# Fitting a Minibinder to 2-Isopropylmalate Synthase

A site that mixes nonpolar side chains, exposed backbone and charged groups poses a chemical problem: a binder must bury greasy surface while compensating the polar atoms it removes from water. Here the site lay on 2-isopropylmalate synthase from Streptococcus pneumoniae, and the binder had 71 residues. All structures and binding outcomes were computer predictions, not measurements.

Target sequence: MNFQLAKYSLLKKFSENIGFTTLEEYGAIFKYLIENVKTDRQIIYSPHCHDDLGMAVANSLAAVKNGAGRVEGTINGIRERAGNAALEEIAVALNIRQDYYQVETSIVLNETINTSEMVSRFSGIPVPKNKAVVGGNTFSHESGIHQDGVLKNPLTYEIITPELVGVKIPLGSPCFC

Starting binder: MLAEDTRAKKEKVDDDLYNLILFPSGADPDDKSNRLVFLVAGETFSPDEFDDVVDFKPEFFYNLIVILPIR

In silico complex, binder last:
């Protein structure tokens, strides 16, 4: 299927200041527009969500589930106020749950960590250690995992592998610290 | 640690879409193994970007709206 981009920004205003819209309500707007707005051009709807109540990623994913053809966001979620949807979180979620969303992106996921760190340095806005996907705690193991005599199934509980997002596992697993 | 030596190039992809290409000073911007590429909306940057290579300005990230196409 050839994908043609159409200029469309109608829906980015819809979620900017409303923290009350559930992801089901937001997704339904996209479904309604796709089903009911007819033009002689292909229209590609794109969410643009602010994160004032912490819902921007979830609402963006709901839009994708309901037919959005692209997503607008920022690396690390940086923007005015509480920020915008963190694009790296959306991209990784779509990849990990491709069974549900049934879509693909062209993003190079193994550049995710390096990109996040670069944006943090340039913007002067640090990435919290507990931030999803790119936070410093995402791939930290308790100190007992290294050569502690018993390595038992710690990797079976990882949702996101380090390699997926570009975290390199050095020989001998030297600490990132 | 490319911050002080980072160069930038902007390539038009479509009427409202650009590739923003970041690479270290002295590297070839066409070397895909040594660059970062962002797909960005044309409204993201002020109008003075060129096809030529320039020094990357850190404040560009404050307004950088990145586009993620969905297939």
């Amino acid at each position: 299927m050839n994908f043609q981009l159409a200029k469309y920004s109608l829906l980015k205003k819809f979620s900017e200041n409303i923290g009350f819209t559930t992801l089901e309500e937001y997704g339904a707007i996209f479904k309604y527009l796709i089903e009911n707005v007819k033009t002689d051009r292909q229209i590609i709807y794109s969410p643009h969500c602010h994160d004032d109540l912490g819902m921007a990623v979830a609402n963006s994913l709901a839009a994708v589930k309901n037919g959005a053809g692209r997503v607008e966001g920022t690396i690390n979620g940086i923007r005015e106020r509480a920020g915008n949807a963190a694009l790296e979180e959306i991209a990784v979620a779509l990849n990990i749950r491709q069974d549900y969303y049934q879509v693909e992106t062209s993003i190079v996921l193994n550049e995710t960590i390096n990109t996040s760190e670069m944006v943090s340095r340039f913007s002067g806005i640090p990435v919290p250690k507990n931030k999803a996907v790119v936070g410093g705690n995402t791939f930290s193991h308790e100190s007992g995992i290294h050569q502690d005599g018993v390595l038992k199934n710690p990797l079976t509980y990882e949702i996101i592998t380090p390699e997926l997002v570009g975290v390199k596992i050095p020989l001998g697993s030297p600490c990132f610290c | 640690m490319l911050a002080e030596d980072t160069r930038a190039k902007k390539e038009k992809v479509d009427d409202d879409l650009y590739n923003l290409i970041l690479f270290p000073s002295g590297a070839d911007p066409d070397d895909k193994s040594n660059r970062l590429v962002f797909l960005v909306a044309g409204e993201t940057f002020s109008p003075d970007e060129f096809d030529d290579v320039v020094d990357f300005k850190p404040e560009f990230f404050y307004n950088l709206i990145v586009i993620l196409p969905i297939r």

Each design was one mutation away from the incumbent, the best binder so far, and was compared with it.

## The binder's helix and fourth strand

Phe61His altered a residue of the binder's helix that rested against Val119 and Phe122 in a target helix. The variant was predicted to associate far less readily than the incumbent. It could not be placed reliably, but histidine's smaller, polar ring probably suited this hydrophobic patch poorly.

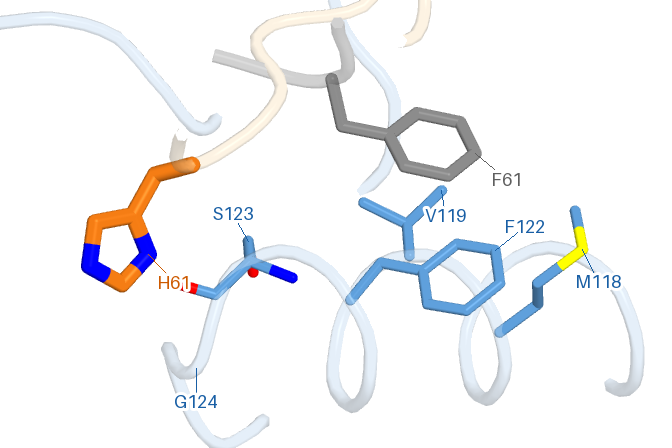
Phe61His laid onto the earlier pose near target Val119, Phe122 and Ser123, with the old side chain gray, the new one orange and target residues blue. Dashes in these pictures mark polar contacts in a single prediction; the text counts only contacts that most of the models share.

Ile67Thr changed a residue of the binder's fourth strand that lay against Arg70 and Glu72 of a target strand. Predicted affinity fell steeply, and no dependable pose emerged. Charged side chains have nonpolar stems, which isoleucine may have covered better than the shorter, polar threonine.

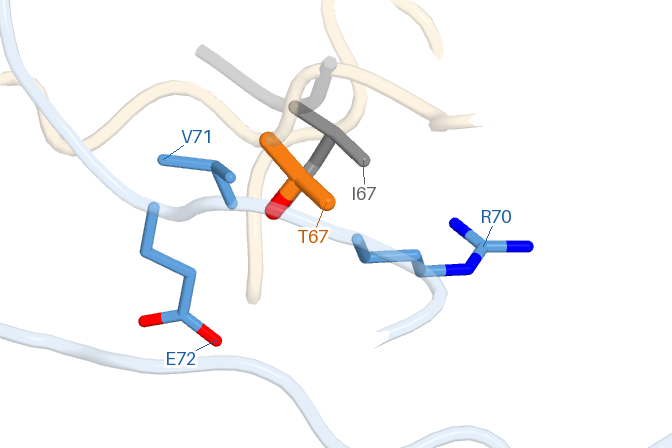
Ile67Thr beside target Arg70, Val71 and Glu72.

Pro58Phe replaced a proline in the binder's helix that touched target Phe122. The computed effect on binding was unfavorable. The new contacts were uncertain, though the large ring may have crowded a spot that accommodated compact proline.

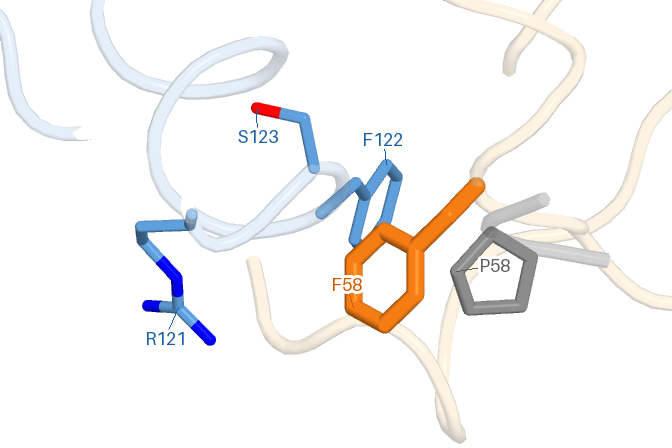
Pro58Phe laid onto the earlier pose, with target Arg121, Phe122 and Ser123.

Asn63Phe, in the same helix, enlarged a residue that only grazed target Arg79. This design was expected to associate less readily than the incumbent. Its position was unresolved, leaving no contacts to explain the decline.

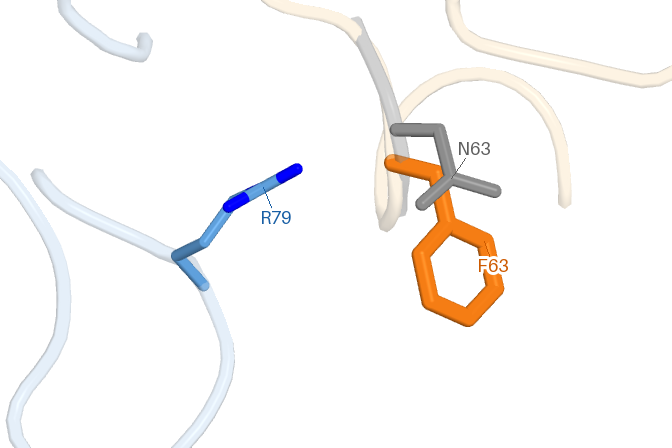
Asn63Phe near target Arg79.

## The binder's C-terminal stretch

Leu68Ile reshaped a fourth-strand residue that shared a backbone hydrogen bond with target Val71 and nestled among target Leu87, Ala91, Thr105 and Ile107. Modelled affinity was roughly preserved, and the starting binder remained the incumbent. Isoleucine kept all these contacts except Ala91, suggesting that the pocket tolerated different branching at equal volume.

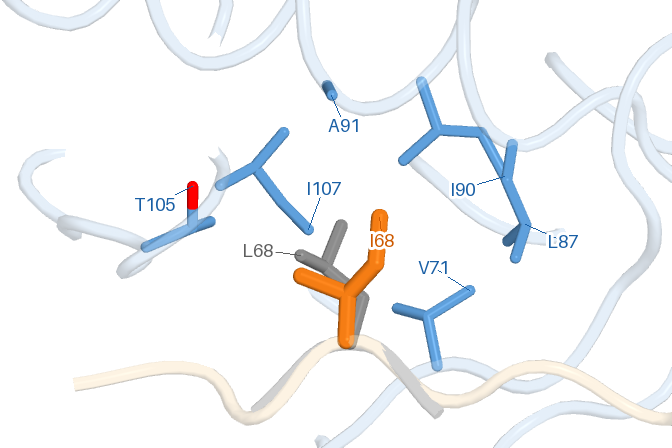
Leu68Ile among target Val71, Leu87, Ala91, Thr105 and Ile107.

Arg71Phe changed the binder's last residue, which held target Glu104 through a backbone hydrogen bond and a salt bridge. The prediction for binding was favorable, and this design became the incumbent. Phenylalanine kept the backbone bond and lay against target Glu104 and Thr105, while binder Phe56 lost contact with target Phe122. Covering the loop was perhaps worth more than the salt bridge, since water competes strongly for surface charges.

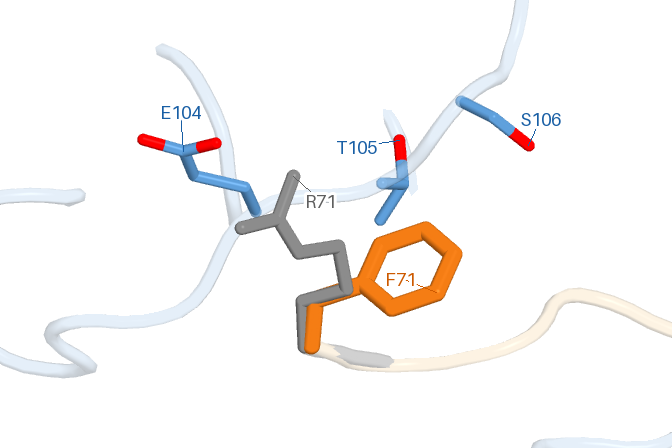
Arg71Phe beside target Glu104, Thr105 and Ser106.

With Arg71Phe carried forward, Pro69Glu replaced a fourth-strand proline that brushed target Gly69, Arg70, Glu104 and Thr105. The variant was predicted to associate less readily. Glutamate formed a salt bridge with target Arg70, but binder Thr6 left target Phe122, and binder Tyr62 lost its hydrogen bond to target Arg79. Proline's restriction of the backbone may have mattered more than its light contacts implied.

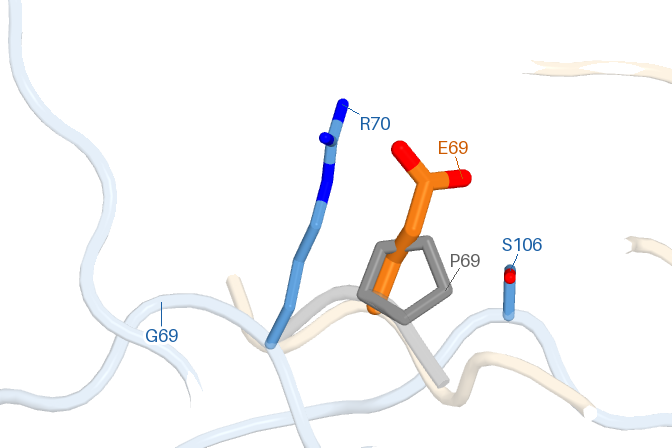
Pro69Glu with target Gly69, Arg70 and Ser106.

## The target's helix and adjoining loop

Ala3Pro altered a binder loop residue that, in this incumbent, only skimmed target Arg121 and Phe122. Computed affinity declined. No trustworthy pose was obtained, although proline might have restricted the N-terminal loop unhelpfully.

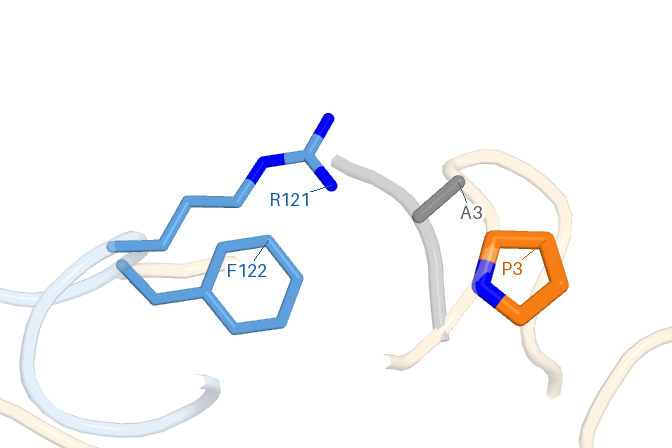
Ala3Pro near target Arg121 and Phe122.

Tyr62Phe removed the hydroxyl from a binder helix residue that leaned on target Ile125 and made a backbone-mediated hydrogen bond with target Arg79. The modelled effect on binding was unfavorable. The ring met target Ser123 and Ile125, and binder Phe56 regained target Phe122, but the hydrogen bond disappeared. The added packing apparently did not repay that loss.

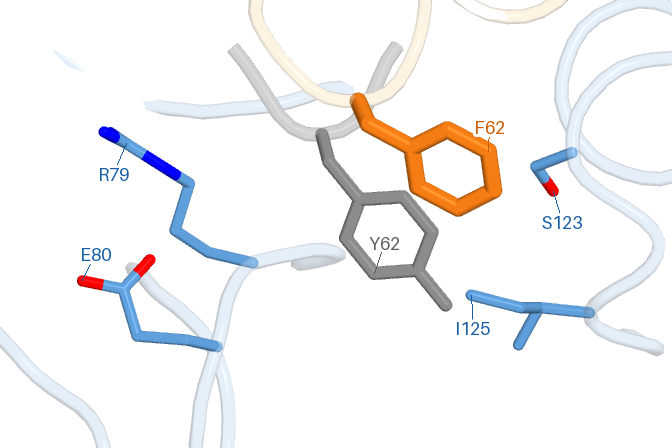
Tyr62Phe with target Arg79, Glu80, Ser123 and Ile125.

## The target's strand and neighboring pocket

Leu68Phe put an aromatic ring in place of the binder leucine lodged among target Leu87, Ala91, Thr105 and Ile107. This variant was expected to associate far less readily than the incumbent. It had no reliable pose, but since isoleucine had been tolerated, the pocket probably could not accept the larger, flat side chain.

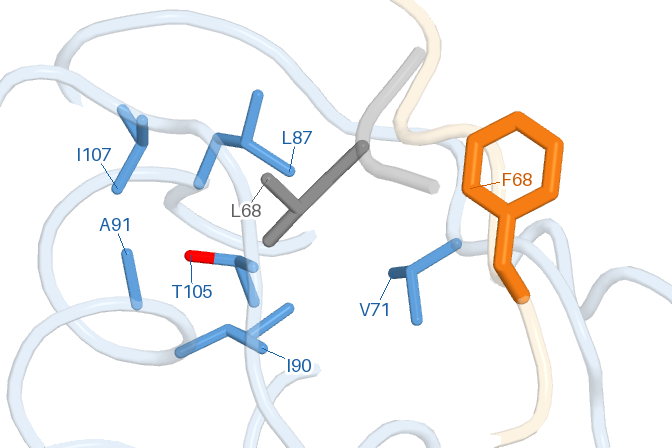
Leu68Phe laid onto the earlier pose among target Leu87, Ile90, Ala91, Thr105 and Ile107.

Leu64Lys introduced a charge at a binder loop position in faint contact with target Gly73 and Thr74. Predicted affinity dropped. Lysine touched the same residues just as lightly, while binder Val37 and Phe38 gained contacts with the target's N-terminus. These changes did not explain the result.

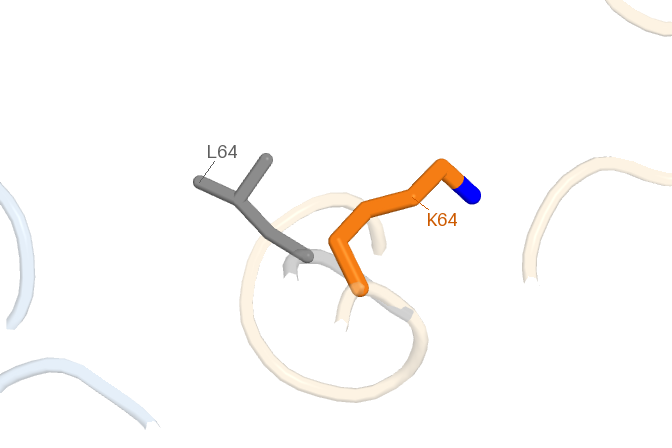
Leu64Lys, with no target residue close enough to be drawn.

Ile65Thr shortened the next binder residue, which sat against target His48, Glu72 and Arg79. The computed verdict on binding was unfavorable. Threonine retained Glu72 and hydrogen-bonded to Arg79 but lost His48. Elsewhere, binder Leu68 lost target Leu87, and binder Phe56 regained target Phe122. The new hydrogen bond seemingly could not replace isoleucine's nonpolar bulk.

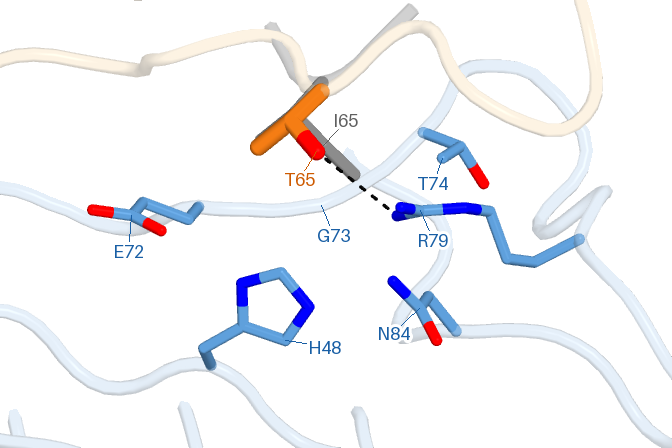
Ile65Thr with target His48, Glu72 and Arg79.

## The binder's N-terminus

Met1Phe changed the binder's first residue, which scarcely reached target Asn114. The variant was predicted to associate less readily. Phenylalanine merely brushed target Arg121, while binder Thr6 and Phe38 lost their packing against target Phe122 and Ile75, respectively, and binder Tyr62 lost its hydrogen bond to target Arg79. The ring may have shifted the binder without finding a seat of its own.

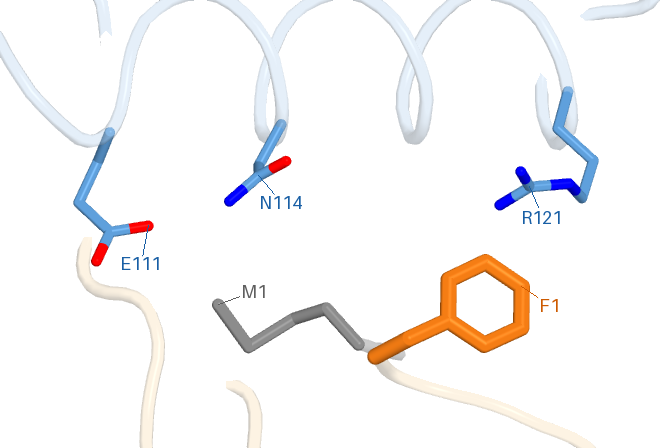
Met1Phe with target Glu111, Asn114 and Arg121.

Leu2Glu placed an acid where the binder's leucine had touched target Met118 and made a backbone hydrogen bond with target Arg121. Predicted affinity climbed sharply, and this design became the incumbent. Glutamate itself only grazed target Arg121 and Gly124. However, binder Met1 now lay against target Gly124 and Pro126, and binder Ala3 against target Ser123, while binder Leu22 and Phe38 left target Met118. The gain plausibly came from this repositioning, perhaps helped by attraction between the acid and Arg121.

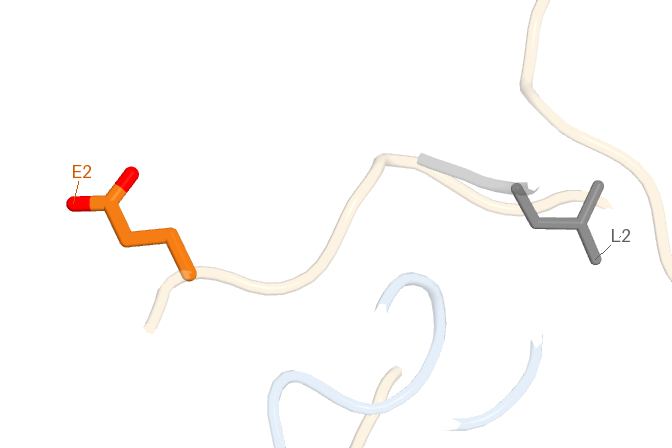
Leu2Glu, with the old binder laid onto the new pose and no target residue close enough to be drawn.

## The proline of the fourth strand

Pro69Glu was made again, now on the Leu2Glu+Arg71Phe incumbent, whose proline still skirted target Gly69, Arg70, Glu104 and Thr105. The predicted effect on binding was strongly unfavorable. Glutamate made only glancing contact with those residues and target Ser106, and formed no salt bridge. Its decline in both backgrounds was consistent with proline helping to shape the strand.

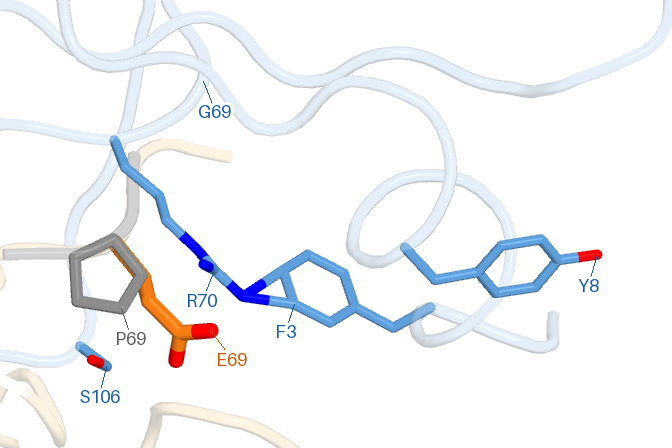
Pro69Glu with target Phe3, Tyr8, Gly69, Arg70 and Ser106.

## The whole interface

The best design was Leu2Glu+Arg71Phe, which was predicted to bind far better than the starting binder and had a confidently modelled interface.

Final binder: MEAEDTRAKKEKVDDDLYNLILFPSGADPDDKSNRLVFLVAGETFSPDEFDDVVDFKPEFFYNLIVILPIF

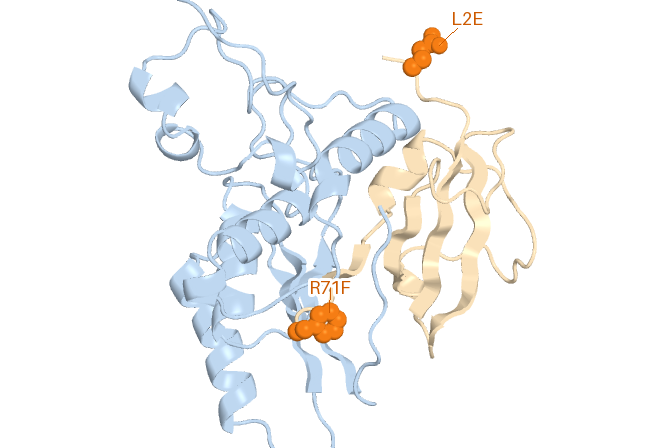
The final complex, with the target pale blue, the binder pale orange and the side chains of Leu2Glu+Arg71Phe as orange spheres.

The predictions favored a binder whose residues 66, 68, 70 and 71 formed backbone hydrogen bonds with target Gly73, Val71, Gly69 and Glu104, respectively. Along this stretch they preferred isoleucine at binder positions 65 and 67, a leucine-sized aliphatic group at 68, proline at 69 and phenylalanine over arginine at 71.

Around the target helix bearing Val119 and Phe122, they favored compact proline at binder position 58, a nonpolar ring at 61 and tyrosine at 62. Binder Leu36 and Phe38 also covered this helix, though neither was varied. Glutamate was preferred to leucine at binder position 2, despite making little direct contact.

The changes to avoid, by these predictions, were polar replacements at binder positions 61, 65 and 67, phenylalanine at 1, 58, 62, 63 or 68, proline at 3, lysine at 64 and glutamate at 69. An added hydrogen bond or salt bridge did not by itself ensure better predicted binding.